# Changing a minibinder against a radical SAM protein

The target is a radical SAM protein, or possibly one domain of it: MLIKGVTDEDFVNYRVPSMFIATNECTFKCDHDAGEAVCQNSSLPKMKTYNVKIDDLVKRYLSNDITHAVVFGGLEPFDQYIDIYDFISVLRYQYECLDPVVIYTGYNKNEIDGKISFMASMPNIIVKFGRFIPGHEKHFDEVLGVNLASDNQYAEQIS

The starting design is a 73-residue minibinder: GVDFSKLSDEEKKEYLREMIKVLKEKKPDNEDAKLLIAVFEMLIRKIENGEVYKRIIHLMEDGKEFMEKILSQ

Folding the sequences together gives this model.
Amino acid sequence: MLIKGVTDEDFVNYRVPSMFIATNECTFKCDHDAGEAVCQNSSLPKMKTYNVKIDDLVKRYLSNDITHAVVFGGLEPFDQYIDIYDFISVLRYQYECLDPVVIYTGYNKNEIDGKISFMASMPNIIVKFGRFIPGHEKHFDEVLGVNLASDNQYAEQIS
Amino acid sequence: GVDFSKLSDEEKKEYLREMIKVLKEKKPDNEDAKLLIAVFEMLIRKIENGEVYKRIIHLMEDGKEFMEKILSQ
């Protein structure tokens, strides 16, 4: 799968120490066409891309005793759905690991209903919905145990 | 239903190709069907590459269940 990077031990995106995987794909035209909300990761699209084997990422995660969750973020994880789905399937069905998988998306739930419904066949997945909107207030999200940057954003346990 | 654990690798790939064909014929413009076709194409590649058999069976089961939901709409 193509990624921007991995933080082996992330403490800011979920209530427990997590491996953070920054995904590479985004079909959003970053706000230059529509005058909409600015992408929170505006420098990230310009960063170098790495092609990594999904099994190697899962093994890297499992070898770390500090972290107990995986967080997908970066550009738009749901624009790399097949890679995310495959990663979770390796974690759940090959290594039988039930640690939470958290996915940060800029999509609203109704924009990706089918993708959510199909991914929910695998257990213990959390999704943060909603684009960052400048000028909206931060709020604490009880599902993630962290503050989200704008009040239209929320997380949900989908499975 | 079908017990995918009893199919050979070639029979699994043929089953996946049949499901792709049905989705393309009955739901060519459905976005969920396009997603599921991409998942089934990934599974064919995994079988060709000698990937873990137990995982492939689970994914074929999940995919078939979702296909039945799509076709019932």

The site is a mostly helical target surface, spanning Y81 to E96 and G114 to M122, which meets binder helices 2 and 3. Below, residues numbered 81 or higher are the target's, and the rest are the binder's. All structures and outcomes come from computation, not experiment. Each trial changes the working design, the best so far, and is compared with it.

## Trial 1: H to N at position 58, F to L at position 66

In helix 3, H58 rests on target Y93, and F66 on G114 and F118. Can smaller side chains replace both rings?

Prediction: The pair ranks far lower. No reliable pose emerges, so the contacts cannot show which change is responsible.

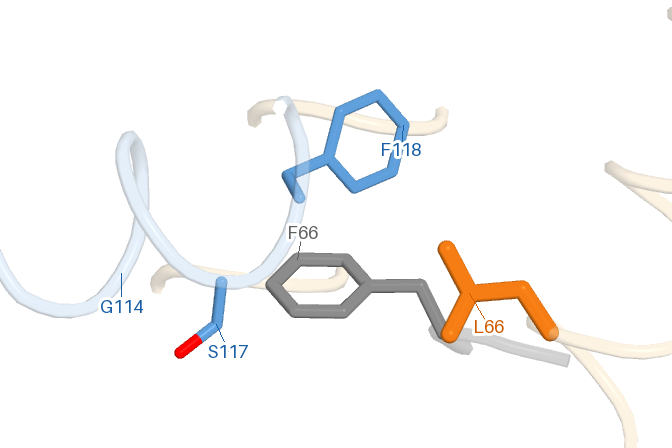
F to L at position 66 near G114, S117 and F118, with the old side chain gray, the new one orange and target residues blue. Only one of the repeated predictions is pictured each time, with dashes for its possible hydrogen bonds; only those that persist from model to model count as bonds in the text.

## Trial 2: L to M at position 35, G to Q at position 63

L35, in helix 2, lies against target Y81 and K115; G63 only grazes F118. What does added reach do?

Prediction: It is very damaging. M35 adds G114 and F118, while Q63 meets F118 and hydrogen-bonds to Y85. Despite these gains, a side chain at 63 may crowd the interface.

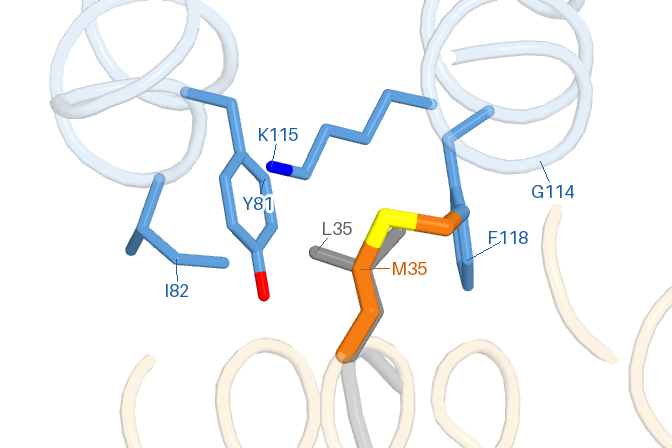
L to M at position 35, with Y81, G114, K115 and F118.

## Trial 3: R to L at position 55, H to N at position 58, E to K at position 68

R55 forms a salt bridge with target D86, hydrogen-bonds to S89 and lies across S89, V90 and Y93. H58 touches Y93; E68 has no stable partner. How does this exchange fare?

Prediction: It ranks higher and becomes the working design. L55 keeps the packing without the polar bonds, N58 still meets Y93, and K68 stays free. Leucine may suit this largely nonpolar patch, though no change is isolated.

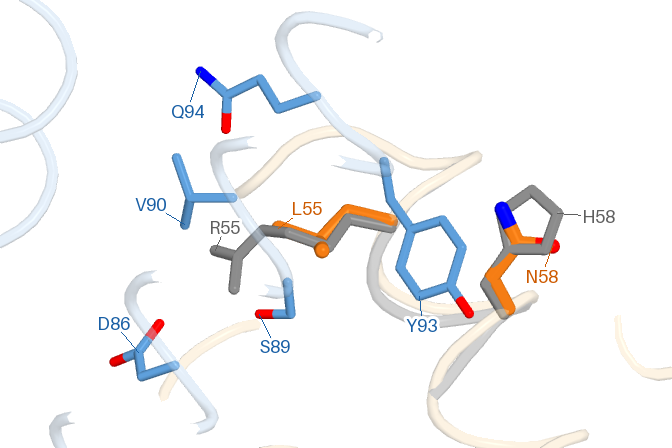
R to L at position 55 and H to N at position 58, with D86, S89, V90 and Y93.

## Trial 4: L to F at position 35, V to A at position 39

L35 touches target Y81 and K115, and V39, a turn away, touches F118. Can one grow while the other shrinks?

Prediction: The design ranks much lower. Both keep their partners, but M42 loses I82, suggesting that the redistributed bulk unsettles helix 2.

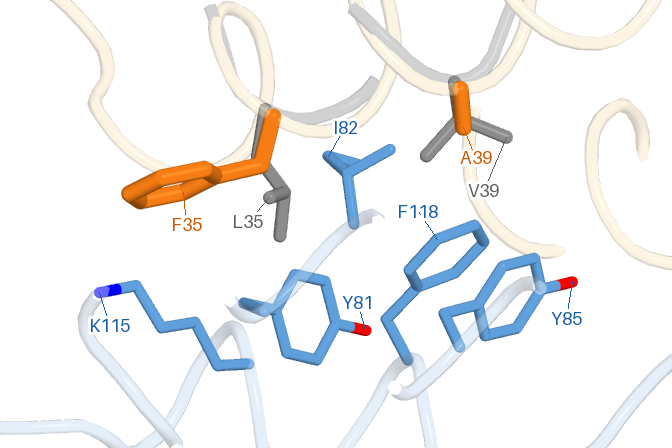
L to F at position 35 and V to A at position 39, with Y81, K115 and F118.

## Trial 5: A to E at position 38, K to N at position 54

A38 sits against target I82, and K54 forms a salt bridge with E96. What follows from shifting the charges?

Prediction: The shift is advantageous, and both changes are carried forward. E38 still meets I82, while N54 merely brushes Y93. The bridge appears dispensable, but the contacts do not explain the gain.

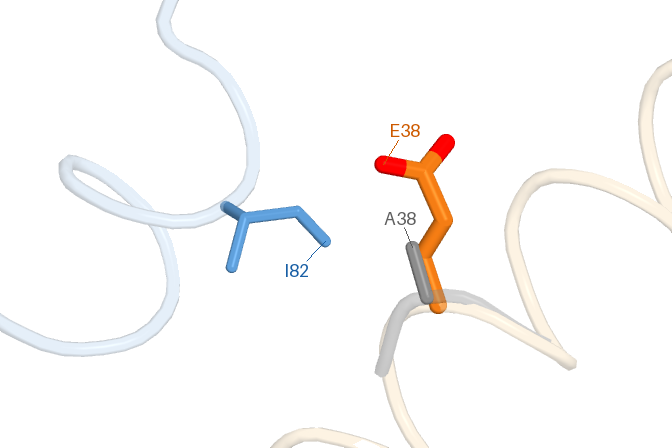
A to E at position 38, with I82.

## Trial 6: V to I at position 39, I to V at position 56

V39 leans on target F118; I56 has no lasting target contact. What if one gains a carbon and the other loses one?

Prediction: The swap is strongly damaging. Yet I39 adds Y85, L35 reaches F118, and F66 gains S117 and S121. V56 remains off the target, so the cost may lie within the binder.

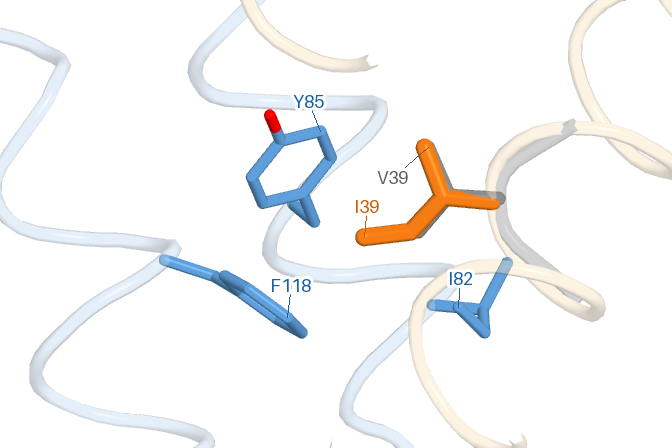
V to I at position 39, with I82, Y85 and F118.

## Trial 7: V to I at position 39, E to T at position 61

V39 touches target F118, whereas E61 has no regular partner. How does isoleucine fare in this company?

Prediction: This pair ranks lower. The same extra contacts appear, and T61 makes none. Threonine's weaker preference for helices could be the cost.

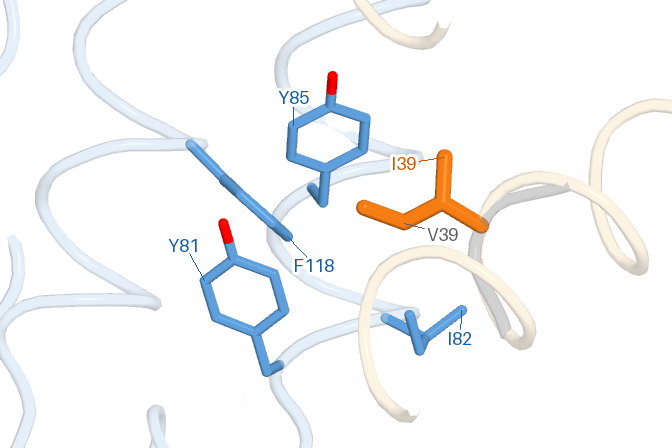
V to I at position 39, with Y81, I82, Y85 and F118.

## Trial 8: V to E at position 39, F to W at position 66

V39 and F66 both contact target F118. How will it receive an acid and a larger ring?

Prediction: The result ranks far lower, with no trustworthy pose. Burying a charge could be costly, as could fitting tryptophan.

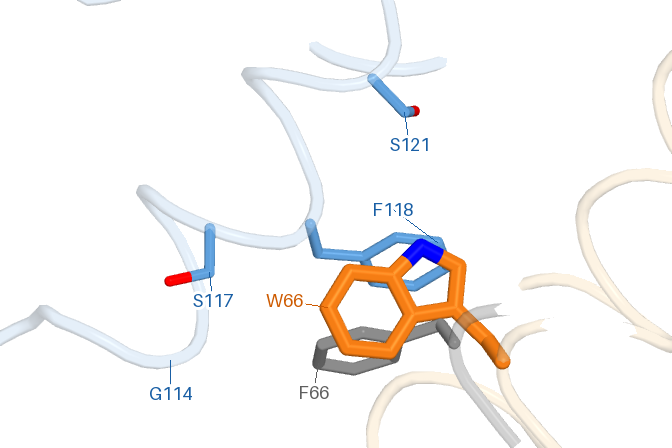
F to W at position 66, with G114, S117, F118 and S121.

## Trial 9: E to K at position 38, L to M at position 59, D to Y at position 62

E38 meets target I82, and L59 spans Y85, S89 and Y93. D62 hydrogen-bonds to Y93 and touches S121. What do these replacements bring?

Prediction: They are highly damaging. K38 keeps I82, but M59 loses Y93, Y62 meets Y93 without the hydrogen bond, and M42 loses Y85. A poorer fit around both target tyrosines may outweigh L35 gaining F118.

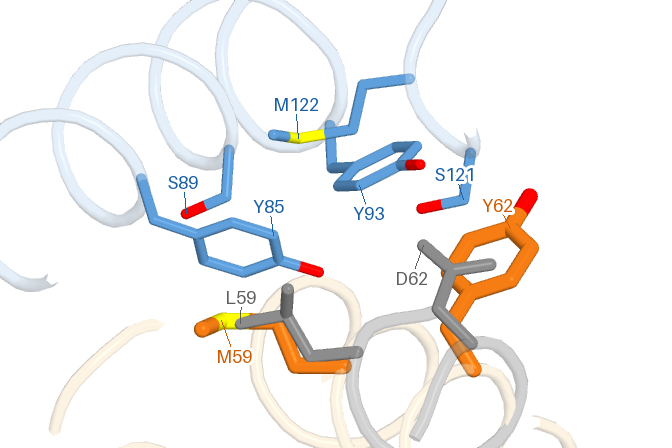
L to M at position 59 and D to Y at position 62, with Y85, S89, Y93 and S121.

## Trial 10: E to Q at position 38, L to F at position 55

E38 touches target I82; L55 covers S89, V90 and Y93. What do a neutral amide and a ring offer?

Prediction: The design falls far lower in rank. Q38 keeps I82 and F55 adds Q94, but N58 loses Y93, and L59 loses Y85 and S89. The ring may prop helix 3 away.

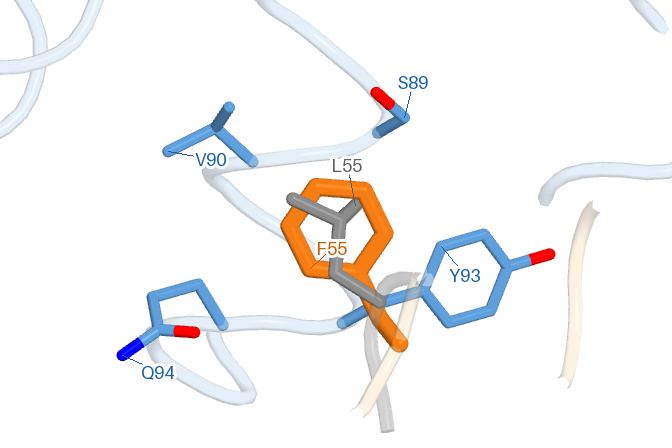
L to F at position 55, with S89, V90, Y93 and Q94.

## Trial 11: V to W at position 39, F to Q at position 66

Both old residues rest on target F118. Can the aromatic bulk move from helix 3 to helix 2?

Prediction: The move is damaging. W39 spans I82, Y85 and F118, Q66 keeps F118, and D62 gains a hydrogen bond to Y85. M42, however, loses Y85, perhaps displaced by tryptophan.

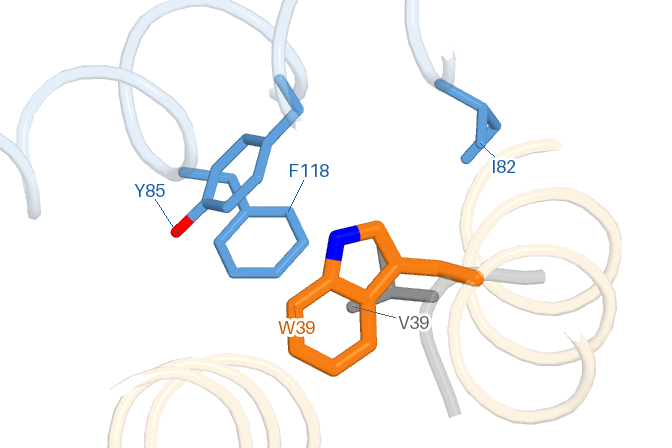
V to W at position 39, with I82, Y85 and F118.

## Trial 12: L to E at position 55, K to T at position 69

L55 lies over target S89, V90 and Y93, while K69 skims S117. What happens with an acid at 55?

Prediction: The pair ranks much lower. E55 hydrogen-bonds to S89 but loses Y93 and approaches D86, where like charges probably repel. T69 has no stable contact, and M42 loses Y85.

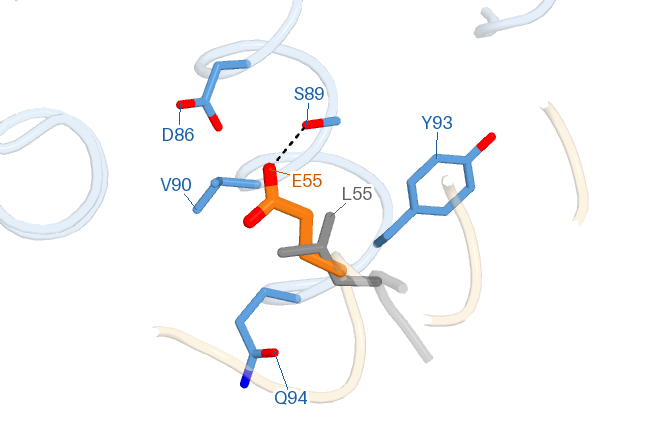
L to E at position 55, with D86, S89, V90 and Y93.

## Trial 13: N to M at position 58, F to M at position 66

N58 contacts target Y93, and F66 contacts F118. Does flexible methionine suit these rings?

Prediction: The changes are severely damaging. Both partners remain, and helix 2 gains contacts, but L59 loses Y85 and D62 loses its bond to Y93. Helix 3 may sit less snugly.

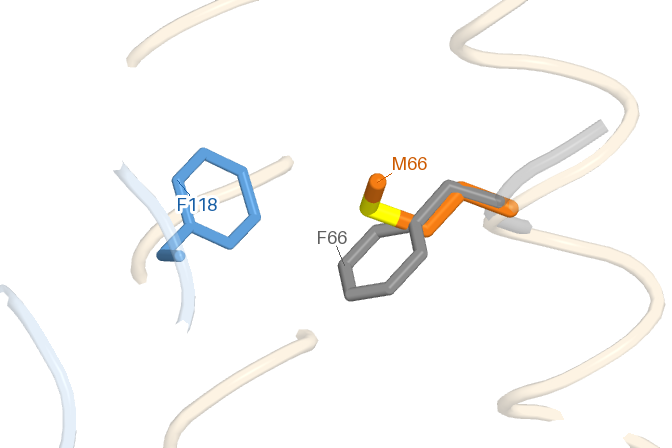
F to M at position 66 beside F118, with the old binder laid onto the new pose.

## Trial 14: L to I at position 35, V to S at position 39

L35 meets target Y81 and K115; V39 meets F118. What comes of shifting a branch and adding a hydroxyl?

Prediction: The variant ranks far lower. I35 adds G114 and F118, and E38 hydrogen-bonds to Y81, but L36 loses F118. S39 still touches that ring, probably as a poor match for its nonpolar face.

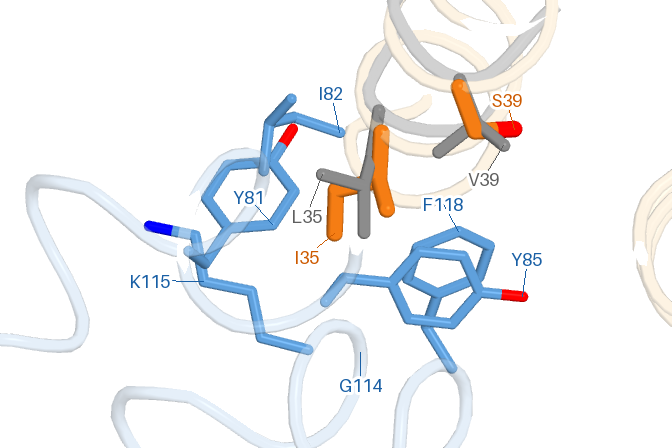
L to I at position 35 and V to S at position 39, with Y81, G114, K115 and F118.

## Trial 15: N to V at position 58, G to W at position 63

N58 touches target Y93, and G63 hardly reaches F118. What does a large ring do in glycine's place?

Prediction: Together, the changes are very damaging. W63 contacts Y85 and F118 and hydrogen-bonds to Y85. V58 keeps Y93, but D62 loses its bond there. As with glutamine, crowding at 63 is plausible.

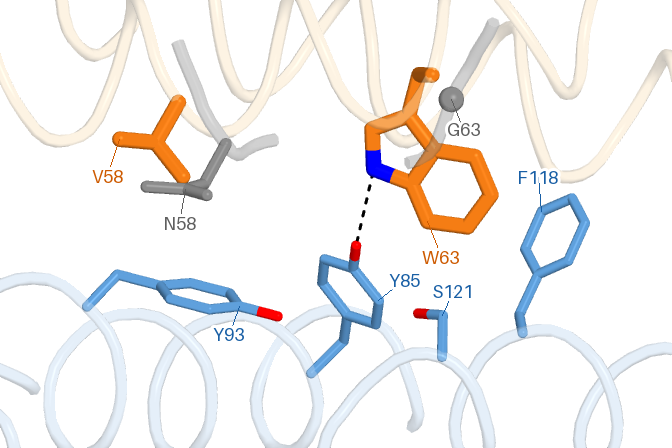
G to W at position 63 and N to V at position 58, with Y85, Y93 and F118.

## Trial 16: D to L at position 32, L to Y at position 59, D to H at position 62

D32 grazes target G114, L59 spans Y85, S89 and Y93, and D62 bonds to Y93 beside S121. How do larger residues fit?

Prediction: They rank much lower. L32 meets G114, H62 keeps the Y93 bond, and Y59 hydrogen-bonds to D86 and S89. However, Y59 and L55 lose Y93, and M42 loses Y85, suggesting that the new bonds cannot repay disturbed packing.

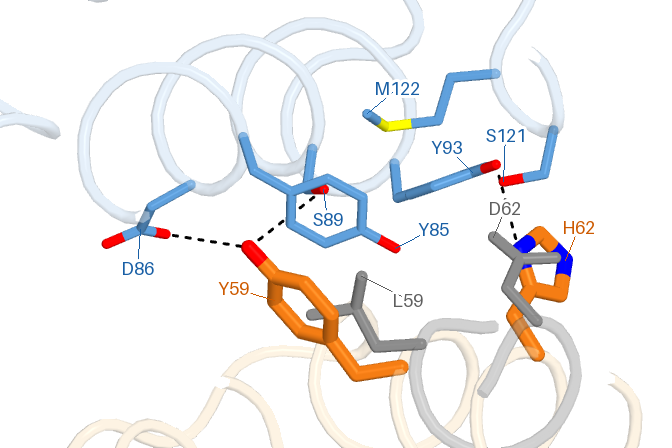
L to Y at position 59 and D to H at position 62, with Y85, D86, S89 and Y93.

## Trial 17: E to G at position 38, K to V at position 46

E38 rests on target I82, and K46 forms a salt bridge with D86. Can helix 2 dispense with both charges?

Prediction: Removing them is highly damaging, and no dependable pose is found. Valine cannot form the bridge, and glycine may loosen the helix.

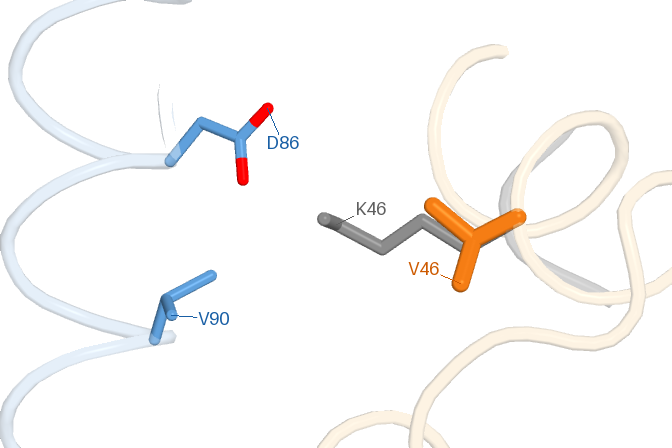
K to V at position 46 near D86 and V90, with the variant laid onto the earlier design's pose.

## Trial 18: V to I at position 39, M to L at position 67

V39 contacts target F118; M67 has no consistent target partner. What does this pairing do?

Prediction: It is advantageous and becomes the working design. I39 adds Y85, L35 gains F118, and F66 gains S121. Similar gains accompanied lower ranks in trials 6 and 7, so the companion change appears to matter. L67 stays off the target and may improve the binder's own packing.

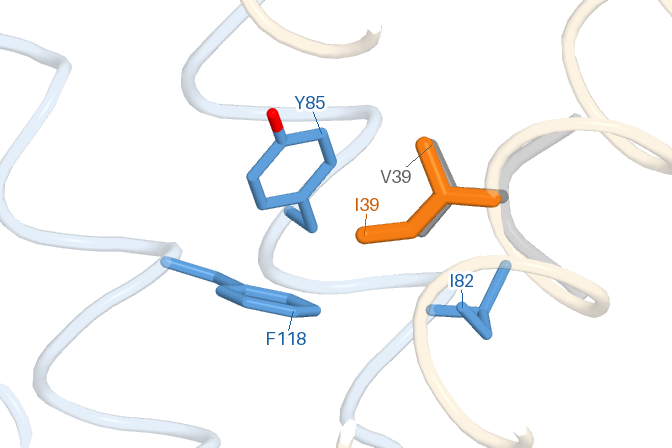
V to I at position 39, with I82, Y85 and F118.

## Trial 19: L to K at position 55, D to S at position 62

L55 covers target S89, V90 and Y93, and D62 hydrogen-bonds to Y93. How do lysine and serine compare?

Prediction: They rank far lower. K55 keeps Y93 and forms a salt bridge with E96 but leaves S89 and V90, while S62 only brushes S121. The bridge probably cannot offset the lost packing and hydrogen bond.

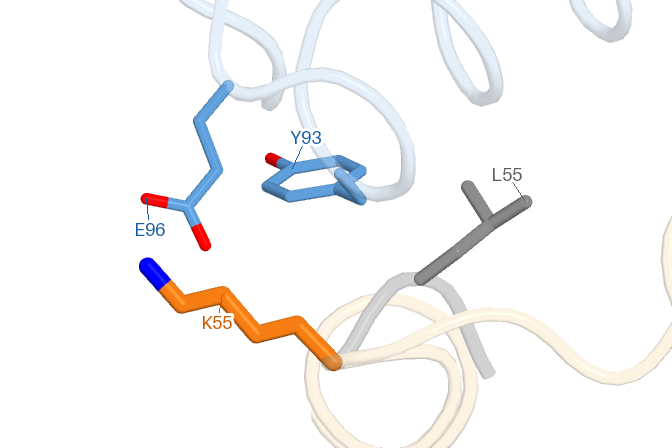
L to K at position 55 near Y93 and E96, with the old binder laid onto the new pose.

## The resulting design

The overall best carries the changes from trials 3, 5 and 18, ranks far higher than the start and has a confidently predicted interface: GVDFSKLSDEEKKEYLREMIKVLKEKKPDNEDAKLLIEIFEMLIRKIENGEVYNLIINLMEDGKEFLKKILSQ

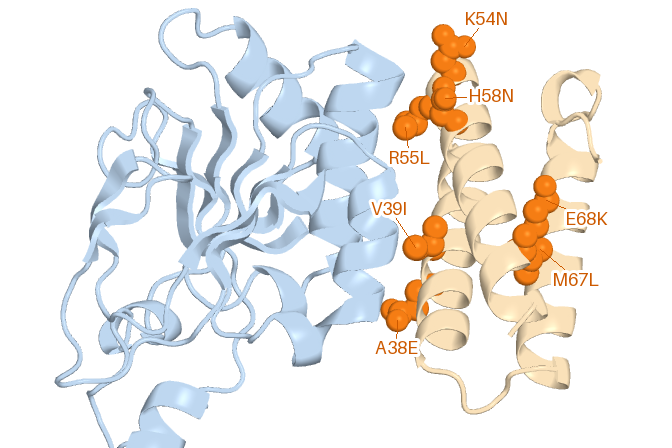
The whole final complex, with the target pale blue, the binder pale orange and side chains that differ from the start as orange spheres.

## What this target wants

The predictions favor closely fitted nonpolar side chains, although paired changes leave individual roles uncertain. Binder L35, L36, I39 and F66 gather around target F118, while I39, M42 and L59 cover Y85. E38 and M42 meet I82. Leucine at 55 covers S89, V90 and Y93, and N58 and L59 also rest on Y93.

The favored designs retain two polar links: binder K46 to target D86, and binder D62 to target Y93. The original salt bridges from positions 54 and 55 appear expendable.

The predictions argue against an acid or a ring at 55, small or polar residues at 39, bulk at 63, and replacing L35, L59 or F66. Extra contacts alone do not ensure a higher rank, and positions away from the target, such as 56, 61 and 67, may decide whether an interface change pays off.